The target was a probable transcriptional regulator from bacteria: MAQTDKHYFGTLLAQTSRAWRAELDRRLSHLGLSQARWLVLLHLARHRDSPTQRELAQSVGVEGPTLARLLDGLESQGLVRRLAVAEDRRAKHIVLTPKADVLIADIEAIAASVRNDVLTGIDESEQALCQQVLLRILANLENR

The starting design was a 64-residue minibinder: SLDKFRYKLIKYSVEFLNAEAKYERLVEEAEEGGPDDDIEDAIEDAFLDFFYYAMLVLLAFLNL

Computed backbone of the complex, before any changes:
Amino acid sequence: MAQTDKHYFGTLLAQTSRAWRAELDRRLSHLGLSQARWLVLLHLARHRDSPTQRELAQSVGVEGPTLARLLDGLESQGLVRRLAVAEDRRAKHIVLTPKADVLIADIEAIAASVRNDVLTGIDESEQALCQQVLLRILANLENR
Amino acid sequence: SLDKFRYKLIKYSVEFLNAEAKYERLVEEAEEGGPDDDIEDAIEDAFLDFFYYAMLVLLAFLNL
């Protein structure tokens, strides 16, 4: 680090994360989805089982009312359904629709393209080293 | 596992935005009101949260 600003490394990380999110949002803007909505879709596509709303809120780390509003929006777009299952009639399970499958494929392709573009000129050994440094810093922070 | 980061991207993104807003608000308050030891301590605490979630979001994007 050529500068002595005590916050420079952390600020640089935050700026990088912010810029990456902004590029994703820019390239995903034509899909008619907020970031929160397409992240929920992506999570559901990668989830092993169709979760209840409660399980999904816990998994994605948002409050129940916040997730309920996101799911209402996704359901109104025809992207998810809330279905009762015989084994748990008191809770509805969240399932993706076929329309969502098409959209999720687009989201995954765009996310991969952004990742490849952002990492242009950074070889795999540099990426791996950066990731390991970040994981070590996280371990130190989680033990504080 | 690195997969855990992308499963939690929504949580990390929400927490990052909240931590960023808190940090920026406290910095603005300190600039408007002048130095105060309590607000400077709050800024450092908010920065640590902001930094923590920034790292988690970045790790999630690297594995998205």
């Amino acid at each position: 680090m050529a500068q002595t600003d005590k916050h420079y490394f952390g600020t640089l990380l935050a700026q990088t994360s912010r810029a990456w999110r902004a590029e994703l949002d820019r390239r995903l803007s034509h899909l008619g989805l907020s970031q929160a909505r397409w992240l929920v879709l992506l999570h559901l596509a990668r989830h092993r089982d169709s979760p209840t709303q409660r399980e999904l809120a816990q998994s994605v780390g948002v409050e129940g009312p916040t997730l309920a509003r996101l799911l209402d929006g996704l359901e109104s777009q025809g992207l998810v359904r809330r279905l009762a299952v015989a084994e748990d009639r008191r809770a509805k399970h969240i399932v993706l629709t076929p329309k969502a499958d098409v959209l999720i494929a687009d989201i995954e392709a765009i996310a991969a393209s952004v990742r490849n573009d952002v990492l242009t000129g950074i070889d795999e050994s540099e990426q791996a080293l950066c990731q390991q440094v970040l994981l070590r810093i996280l371990a130190n922070l989680e033990n504080r | 596992s690195l997969d855990k980061f992308r499963y939690k991207l929504i949580k990390y993104s929400v927490e990052f935005l909240n931590a960023e807003a808190k940090y920026e608000r406290l910095v603005e308050e300190a600039e408007e009101g002048g130095p105060d030891d309590d607000i400077e301590d709050a800024i450092e605490d908010a920065f640590l949260d902001f930094f923590y979630y920034a790292m988690l979001v970045l790790l999630a994007f690297l594995n998205l």

The site was mostly helical. The binder's second helix lay against target Leu13, Trp20, Leu134 and Leu138, while its first reached target Leu39 and Val60. Charged target residues, including Arg18, Arg46 and Arg144, bordered these nonpolar surfaces. All structures and effects on binding here were computed predictions, not measurements. Each variant was made from the best binder so far, called the parent.

## Variant 1

The edits were aspartate in place of Tyr7, which had grazed target His43, Arg46 and Ser59, and glutamate in place of Leu48, which had hardly reached target Arg144. Prediction: probably a far better binder. Asp7 rested on target His43 and hydrogen-bonded to His47, while Glu48 formed a salt bridge with target Arg144. Either polar pairing may have helped, and both edits were carried forward.

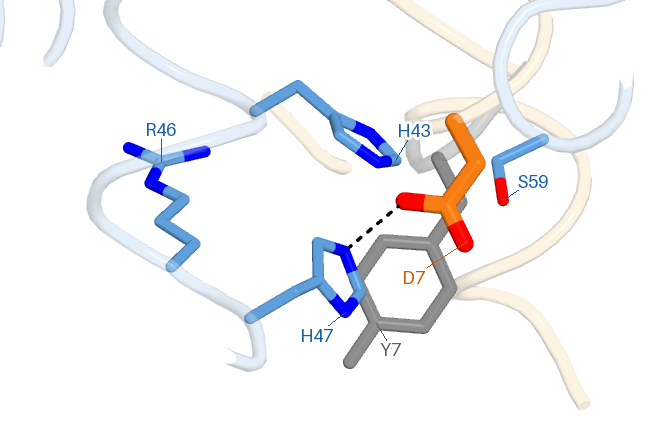
Aspartate (orange) in place of Tyr7 (gray), with target His43, Arg46, His47 and Ser59 (blue). Only one of the repeated predictions is pictured each time, with dashes for its possible hydrogen bonds; only those that persist from model to model count as bonds in the text.

## Variant 2

Methionine went in place of Lys8, which had hydrogen-bonded to the target backbone at Gln58 and Ser59, and tyrosine in place of Glu20, the salt-bridge partner of target Arg18. Compared with the parent, the pair was predicted to reduce affinity sharply. No reliable pose emerged, perhaps because two polar anchors went at once.

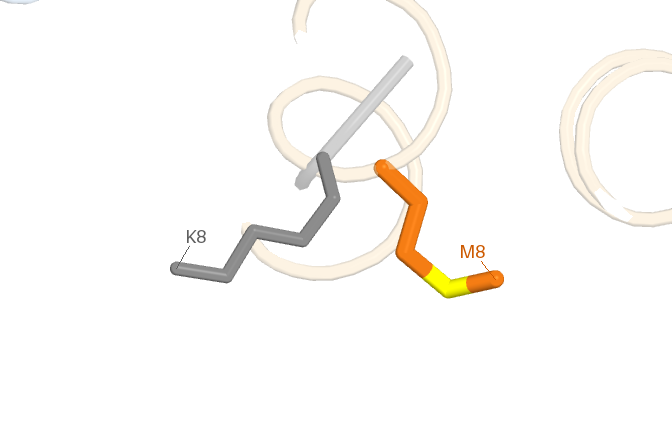
Methionine in place of Lys8, with the old binder laid onto the new pose and no target residue close enough to draw.

## Variant 3

This variant had glutamine in place of Glu44, which had paired with target Lys6 and His7, and phenylalanine in place of Met55, which had nestled among target Leu134, Ile137 and Leu138. Binding was expected to be much weaker than the parent's. The binder's placement became uncertain. A rigid ring may have crowded position 55, though the lost charge could also have mattered.

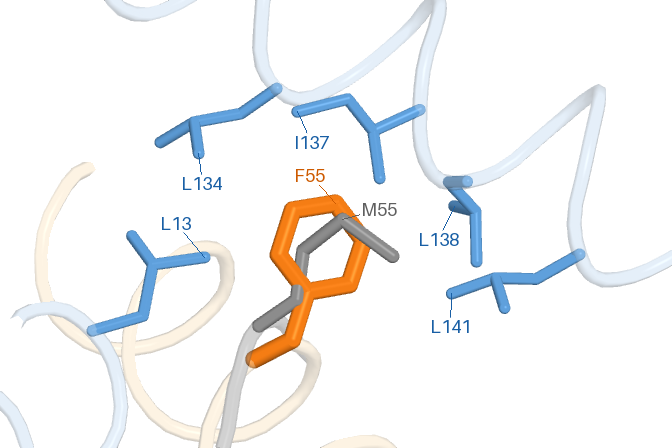
Phenylalanine in place of Met55, with target Leu134, Ile137 and Leu138.

## Variant 4

Histidine went in place of both Phe47, which had covered target His7 and Gly10, and Val57, which had touched target Ser17. According to the prediction, this variant bound worse than the parent. His47 retained only target His7, while His57 hydrogen-bonded to target Ser17 and met Arg21. The new bond may not have repaid the cost of taking polar rings out of water.

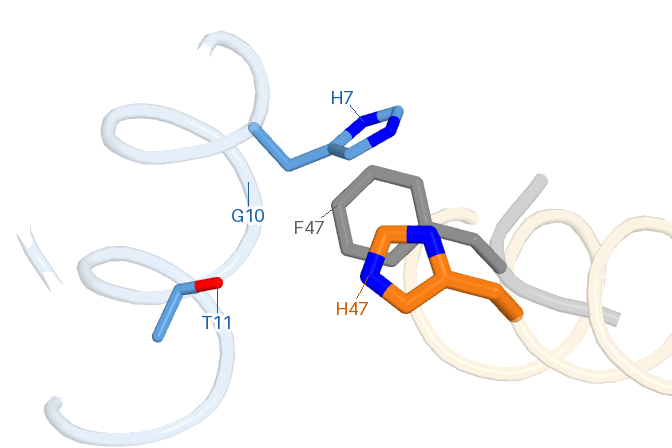
Histidine in place of Phe47, with target His7, Gly10 and Thr11.

## Variant 5

The edits were valine in place of Phe47 and arginine in place of Phe51, whose rings had together covered target His7, Phe9, Gly10, Leu13 and Ile137. Prediction: probably a far worse binder. No dependable complex was modelled. Burying arginine's charge against a nonpolar surface was a plausible cause, though untested alone.

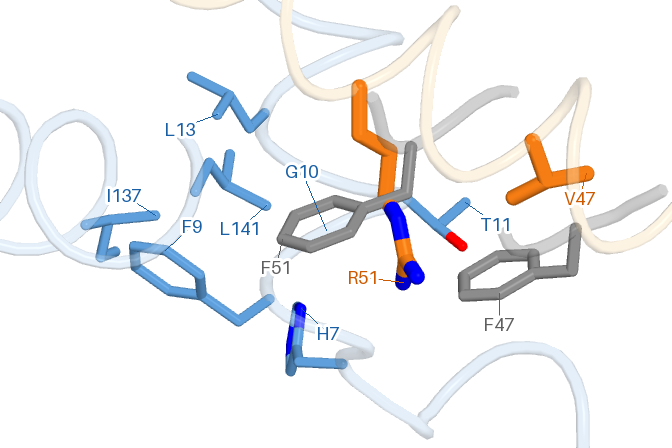
Arginine in place of Phe51 and valine in place of Phe47, with target His7, Gly10 and Leu13.

## Variant 6

Glutamate went in place of Tyr23, which had hydrogen-bonded to target His7, and aspartate in place of Glu48, the partner of target Arg144. These edits were predicted to leave affinity far below the parent's. The pose was too uncertain for contacts to explain why.

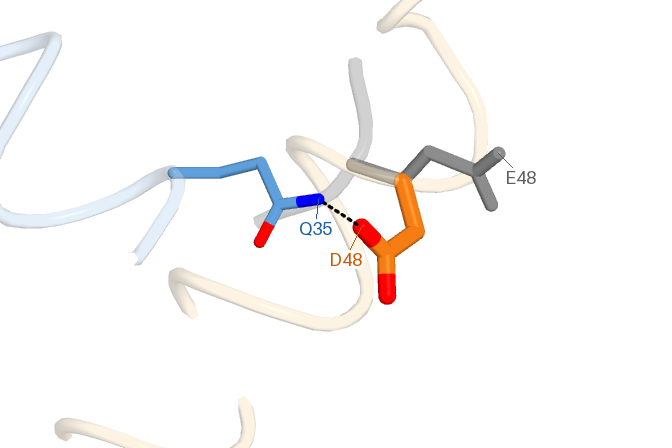
Aspartate in place of Glu48, with target Gln35 and the old binder laid onto the new pose.

## Variant 7

This variant put phenylalanine in place of Ile10, asparagine in place of Glu48 and glutamine in place of Phe61. On the target, the isoleucine had touched Ala36, Leu39, Val60 and Val62, the glutamate Arg144, and the old ring Trp20, Arg21 and Leu24. Expected binding was weaker than the parent's. The edited positions lost target Val60, Arg144 and Leu24. Poorer nonpolar packing may have outweighed Gln61's new hydrogen bonds to the target backbone.

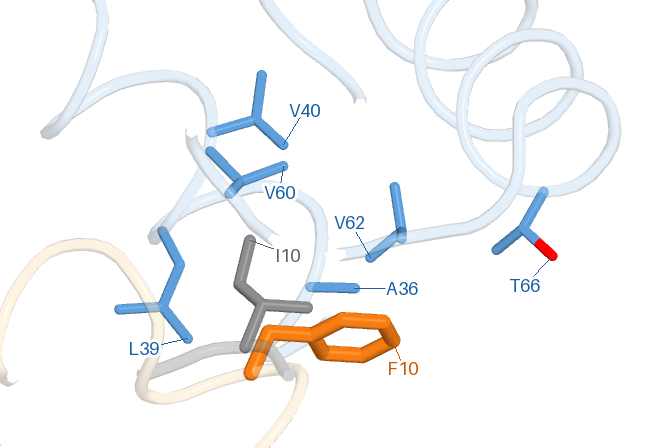
Phenylalanine in place of Ile10, with target Ala36, Leu39, Val60 and Val62.

## Variant 8

Glutamine went in place of Lys8, which had held target Gln58 and Ser59, and tryptophan in place of Leu64, which had sat among target Leu24, Trp38, Leu42 and Ala111. As modelled, the variant bound worse than the parent. Gln8 lost target Gln58, while Trp64 lost target Leu24 but reached Leu39 and Glu108. With salt bridges also gained elsewhere, the contacts gave no clear explanation.

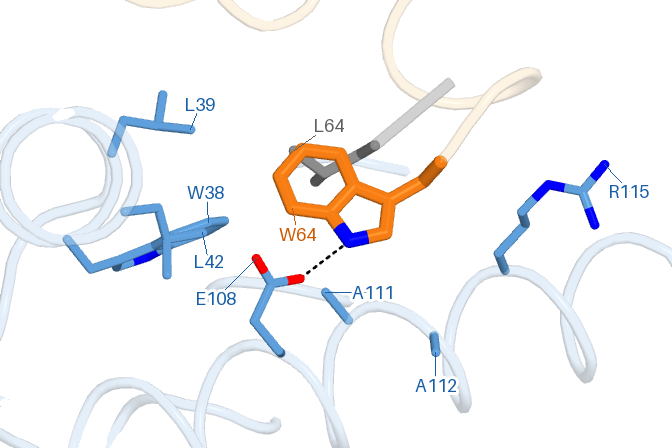
Tryptophan in place of Leu64, with target Trp38, Leu42 and Glu108.

## Variant 9

The edits were phenylalanine in place of Lys8, histidine in place of Lys11 and isoleucine in place of Ala54. The lysines had met target Gln58, Ser59 and Gly61, and the alanine target Ala14 and Ser17. Prediction: probably a much worse binder. It could not be placed reliably. Isoleucine may have wedged the helices apart, and phenylalanine could not supply lysine's hydrogen bonds.

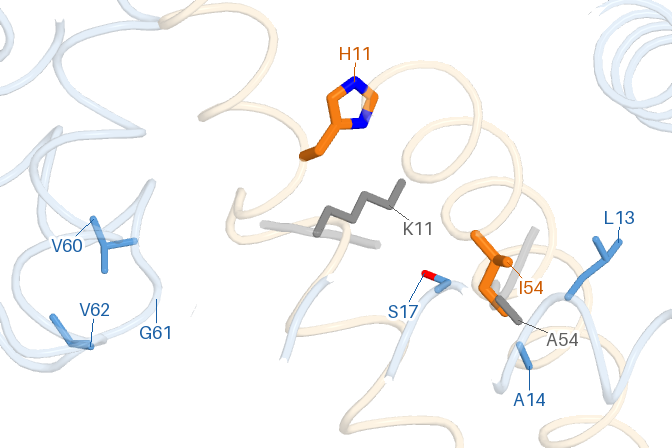
Isoleucine in place of Ala54 and histidine in place of Lys11, with target Ala14, Ser17 and Gly61.

## Variant 10

Phenylalanine went in place of Leu9, which had touched target Leu39, and glycine in place of Leu62, which had contacted target Trp20 and Arg115. Relative to the parent, the pair was predicted to cut affinity greatly. No trustworthy pose remained. Glycine removes packing surface and tends to loosen helices, which may have contributed.

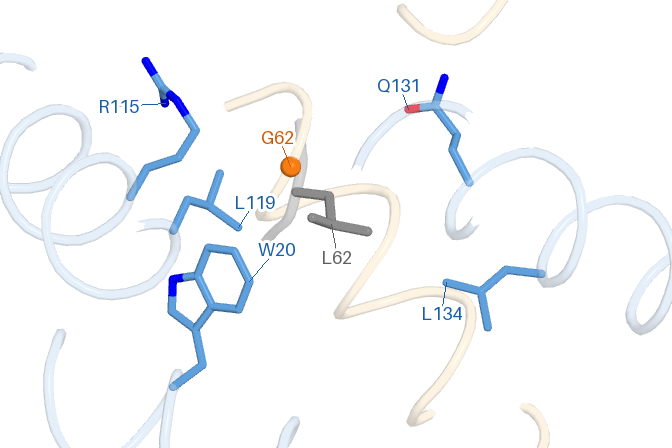
Glycine in place of Leu62, with target Trp20, Arg115 and Leu119.

## Variant 11

This variant had glutamine in place of both Phe47 and Glu48, and serine in place of Asn63. Their target partners had been His7 and Gly10, Arg144, and Gln131, respectively. Binding was expected to be on par with the parent's, and the parent was kept. All three new residues made only glancing contact. The old contacts may have been dispensable, or offset by new packing from binder Phe16 and Leu58.

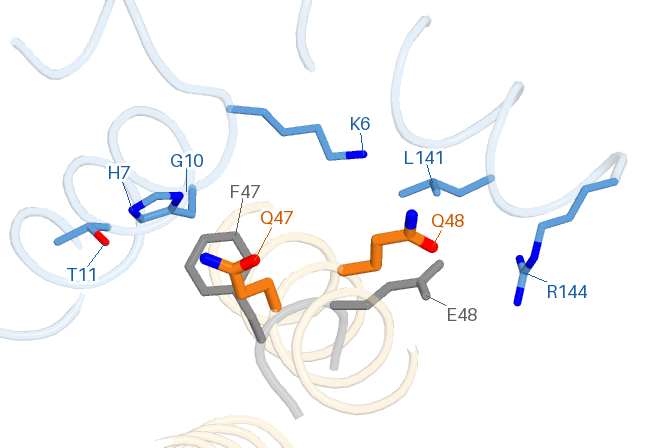
Glutamine in place of Phe47 and Glu48, with target Lys6, His7 and Arg144.

## Variant 12

Glutamine again went in place of Phe47, beside target His7, with leucine in place of Met55 and histidine in place of Leu58. The latter two had covered target Trp20, Leu134, Ile137 and Leu138. According to the prediction, this variant bound far worse than the parent, with no settled pose. Since variant 11 had tolerated Gln47, suspicion fell on the other edits, particularly a polar ring in nonpolar surroundings.

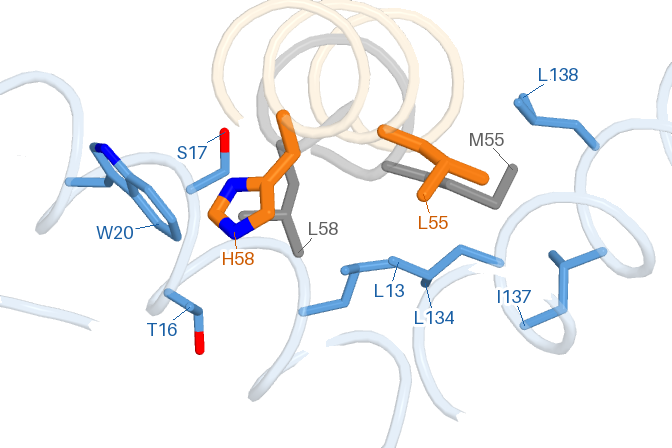
Leucine in place of Met55 and histidine in place of Leu58, with target Trp20, Leu134 and Leu138.

## Variant 13

The edits were phenylalanine in place of both Asp7 and Ile10, and isoleucine in place of Leu58. On the target, these positions had met His43 and His47, the Leu39 patch, and Trp20 and Leu134, respectively. Prediction: probably a far worse binder. Phe10 kept its target partners, but Phe7 shifted to target Arg46 and Ile58 to target Thr16 and Ser17. Hydrogen bonds vanished at binder positions 7 and 8, possibly explaining part of the drop.

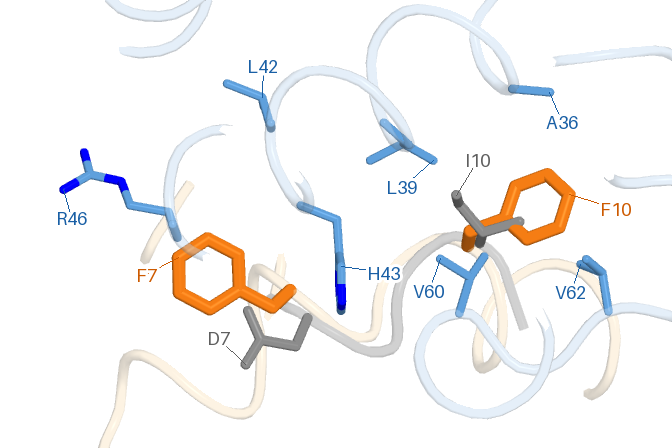
Phenylalanine in place of Ile10 and Asp7, with target Leu39, His43 and Arg46.

## Variant 14

Leucine went in place of Glu48, the partner of target Arg144, and valine in place of Met55, which had touched target Leu134, Ile137 and Leu138. Compared with the parent, the pair was predicted to enhance affinity greatly, and both were carried forward. Leu48 lay against target Arg144, while binder Asp49 took over the salt bridge. Val55 retained target Leu134 and Leu138, and its compactness may have let the helices settle together.

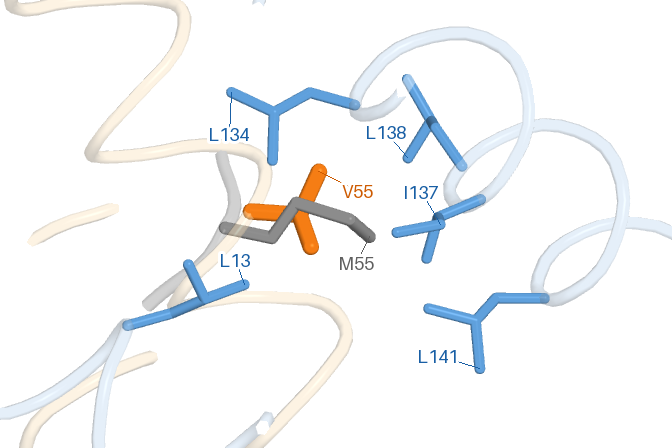
Valine in place of Met55, with target Leu134, Ile137 and Leu138.

## Variant 15

This variant put aspartate in place of Lys8, valine in place of Phe51 and leucine in place of Phe61. The lysine had held the target backbone, and the rings had covered patches around target Leu13 and Trp20. Expected binding was weaker than the parent's. Asp8 lost the hydrogen bonds, Val51 touched only target Gly10, and Leu61 lost target Ser17 and Leu24. Any of these losses could have contributed.

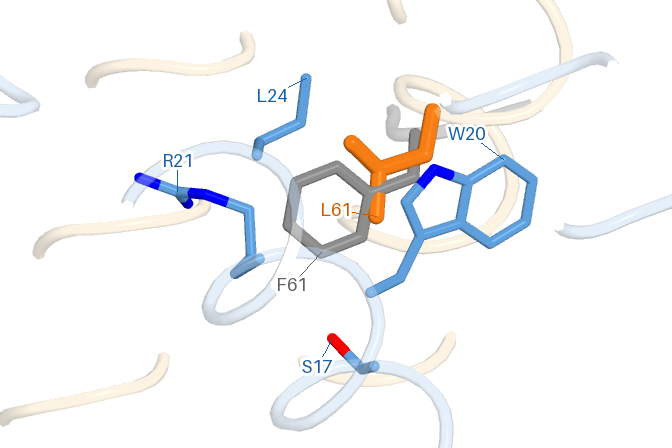
Leucine in place of Phe61, with target Ser17, Trp20, Arg21 and Leu24.

## Variant 16

Aspartate went in place of Leu17, which had lacked a consistent target contact, and valine in place of both Phe50, beside target Ala14, and Phe51, over the target's Leu13 patch. As modelled, the variant bound better than the parent, and all three edits were carried forward. Asp17 formed salt bridges with target Arg18 and Arg21. Both valines touched less than the rings had, so charge pairing seemed the likeliest benefit, though it was not isolated.

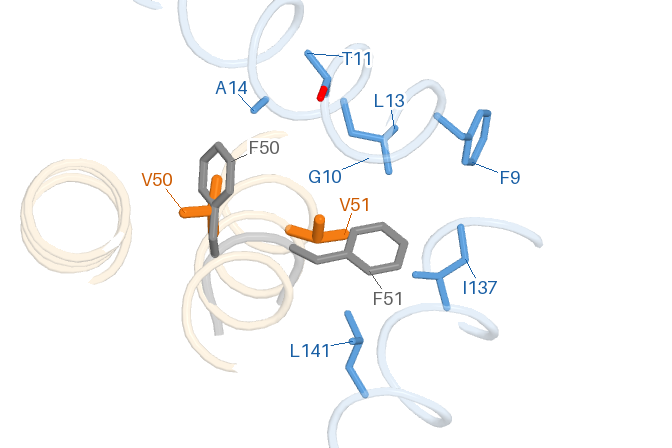
Valine in place of Phe51 and Phe50, with target Gly10, Ala14 and Leu141.

## Variant 17

The edits were tryptophan in place of Tyr52, glutamine in place of Leu58 and glycine in place of Leu62. The tyrosine had covered target Leu138, Leu141 and Glu142, and both leucines had touched target Trp20. Prediction: probably a far worse binder. Trp52 kept the same partners, Gln58 hydrogen-bonded to target Ser17, and Gly62 made no lasting contact. Lost packing around target Trp20 was the likely cost.

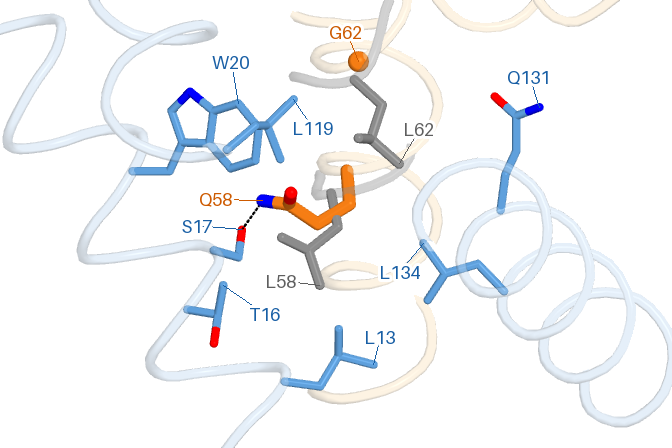
Glutamine in place of Leu58 and glycine in place of Leu62, with target Ser17, Trp20 and Leu119.

## Final design

Variant 16 was best overall, predicted to bind far better than the start: SLDKFRDKLIKYSVEFDNAEAKYERLVEEAEEGGPDDDIEDAIEDAFLDVVYYAVLVLLAFLNL

It differed from the start in having Asp7, Asp17, Val50, Val51 and Val55, position 48 having returned to leucine.

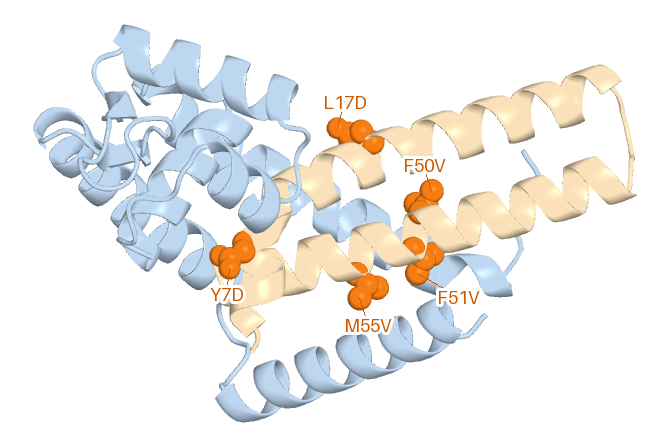
The final complex, with the target pale blue, the binder pale orange and side chains differing from the start as orange spheres.

Because edits came in groups, preferences at single positions remained inferences. The predictions favored a nonpolar core, with binder Leu58, Phe61 and Leu62 around target Trp20, and binder Leu9 and Ile10 against target Leu39. Compact side chains suited binder positions 54 and 55, and valine could serve at 50 and 51, at least alongside Asp17.

Around that core, they favored polar anchors: binder Asp7 at target His47, binder Lys8 at the target backbone near Ser59, and binder Asp17, Glu20 and Asp49 facing target arginines. They disfavored variants with added bulk at binder positions 9, 10, 54, 55 or 64, arginine at 51, polar residues at 58 or 61, glycine at 62, or any tested replacement of Lys8.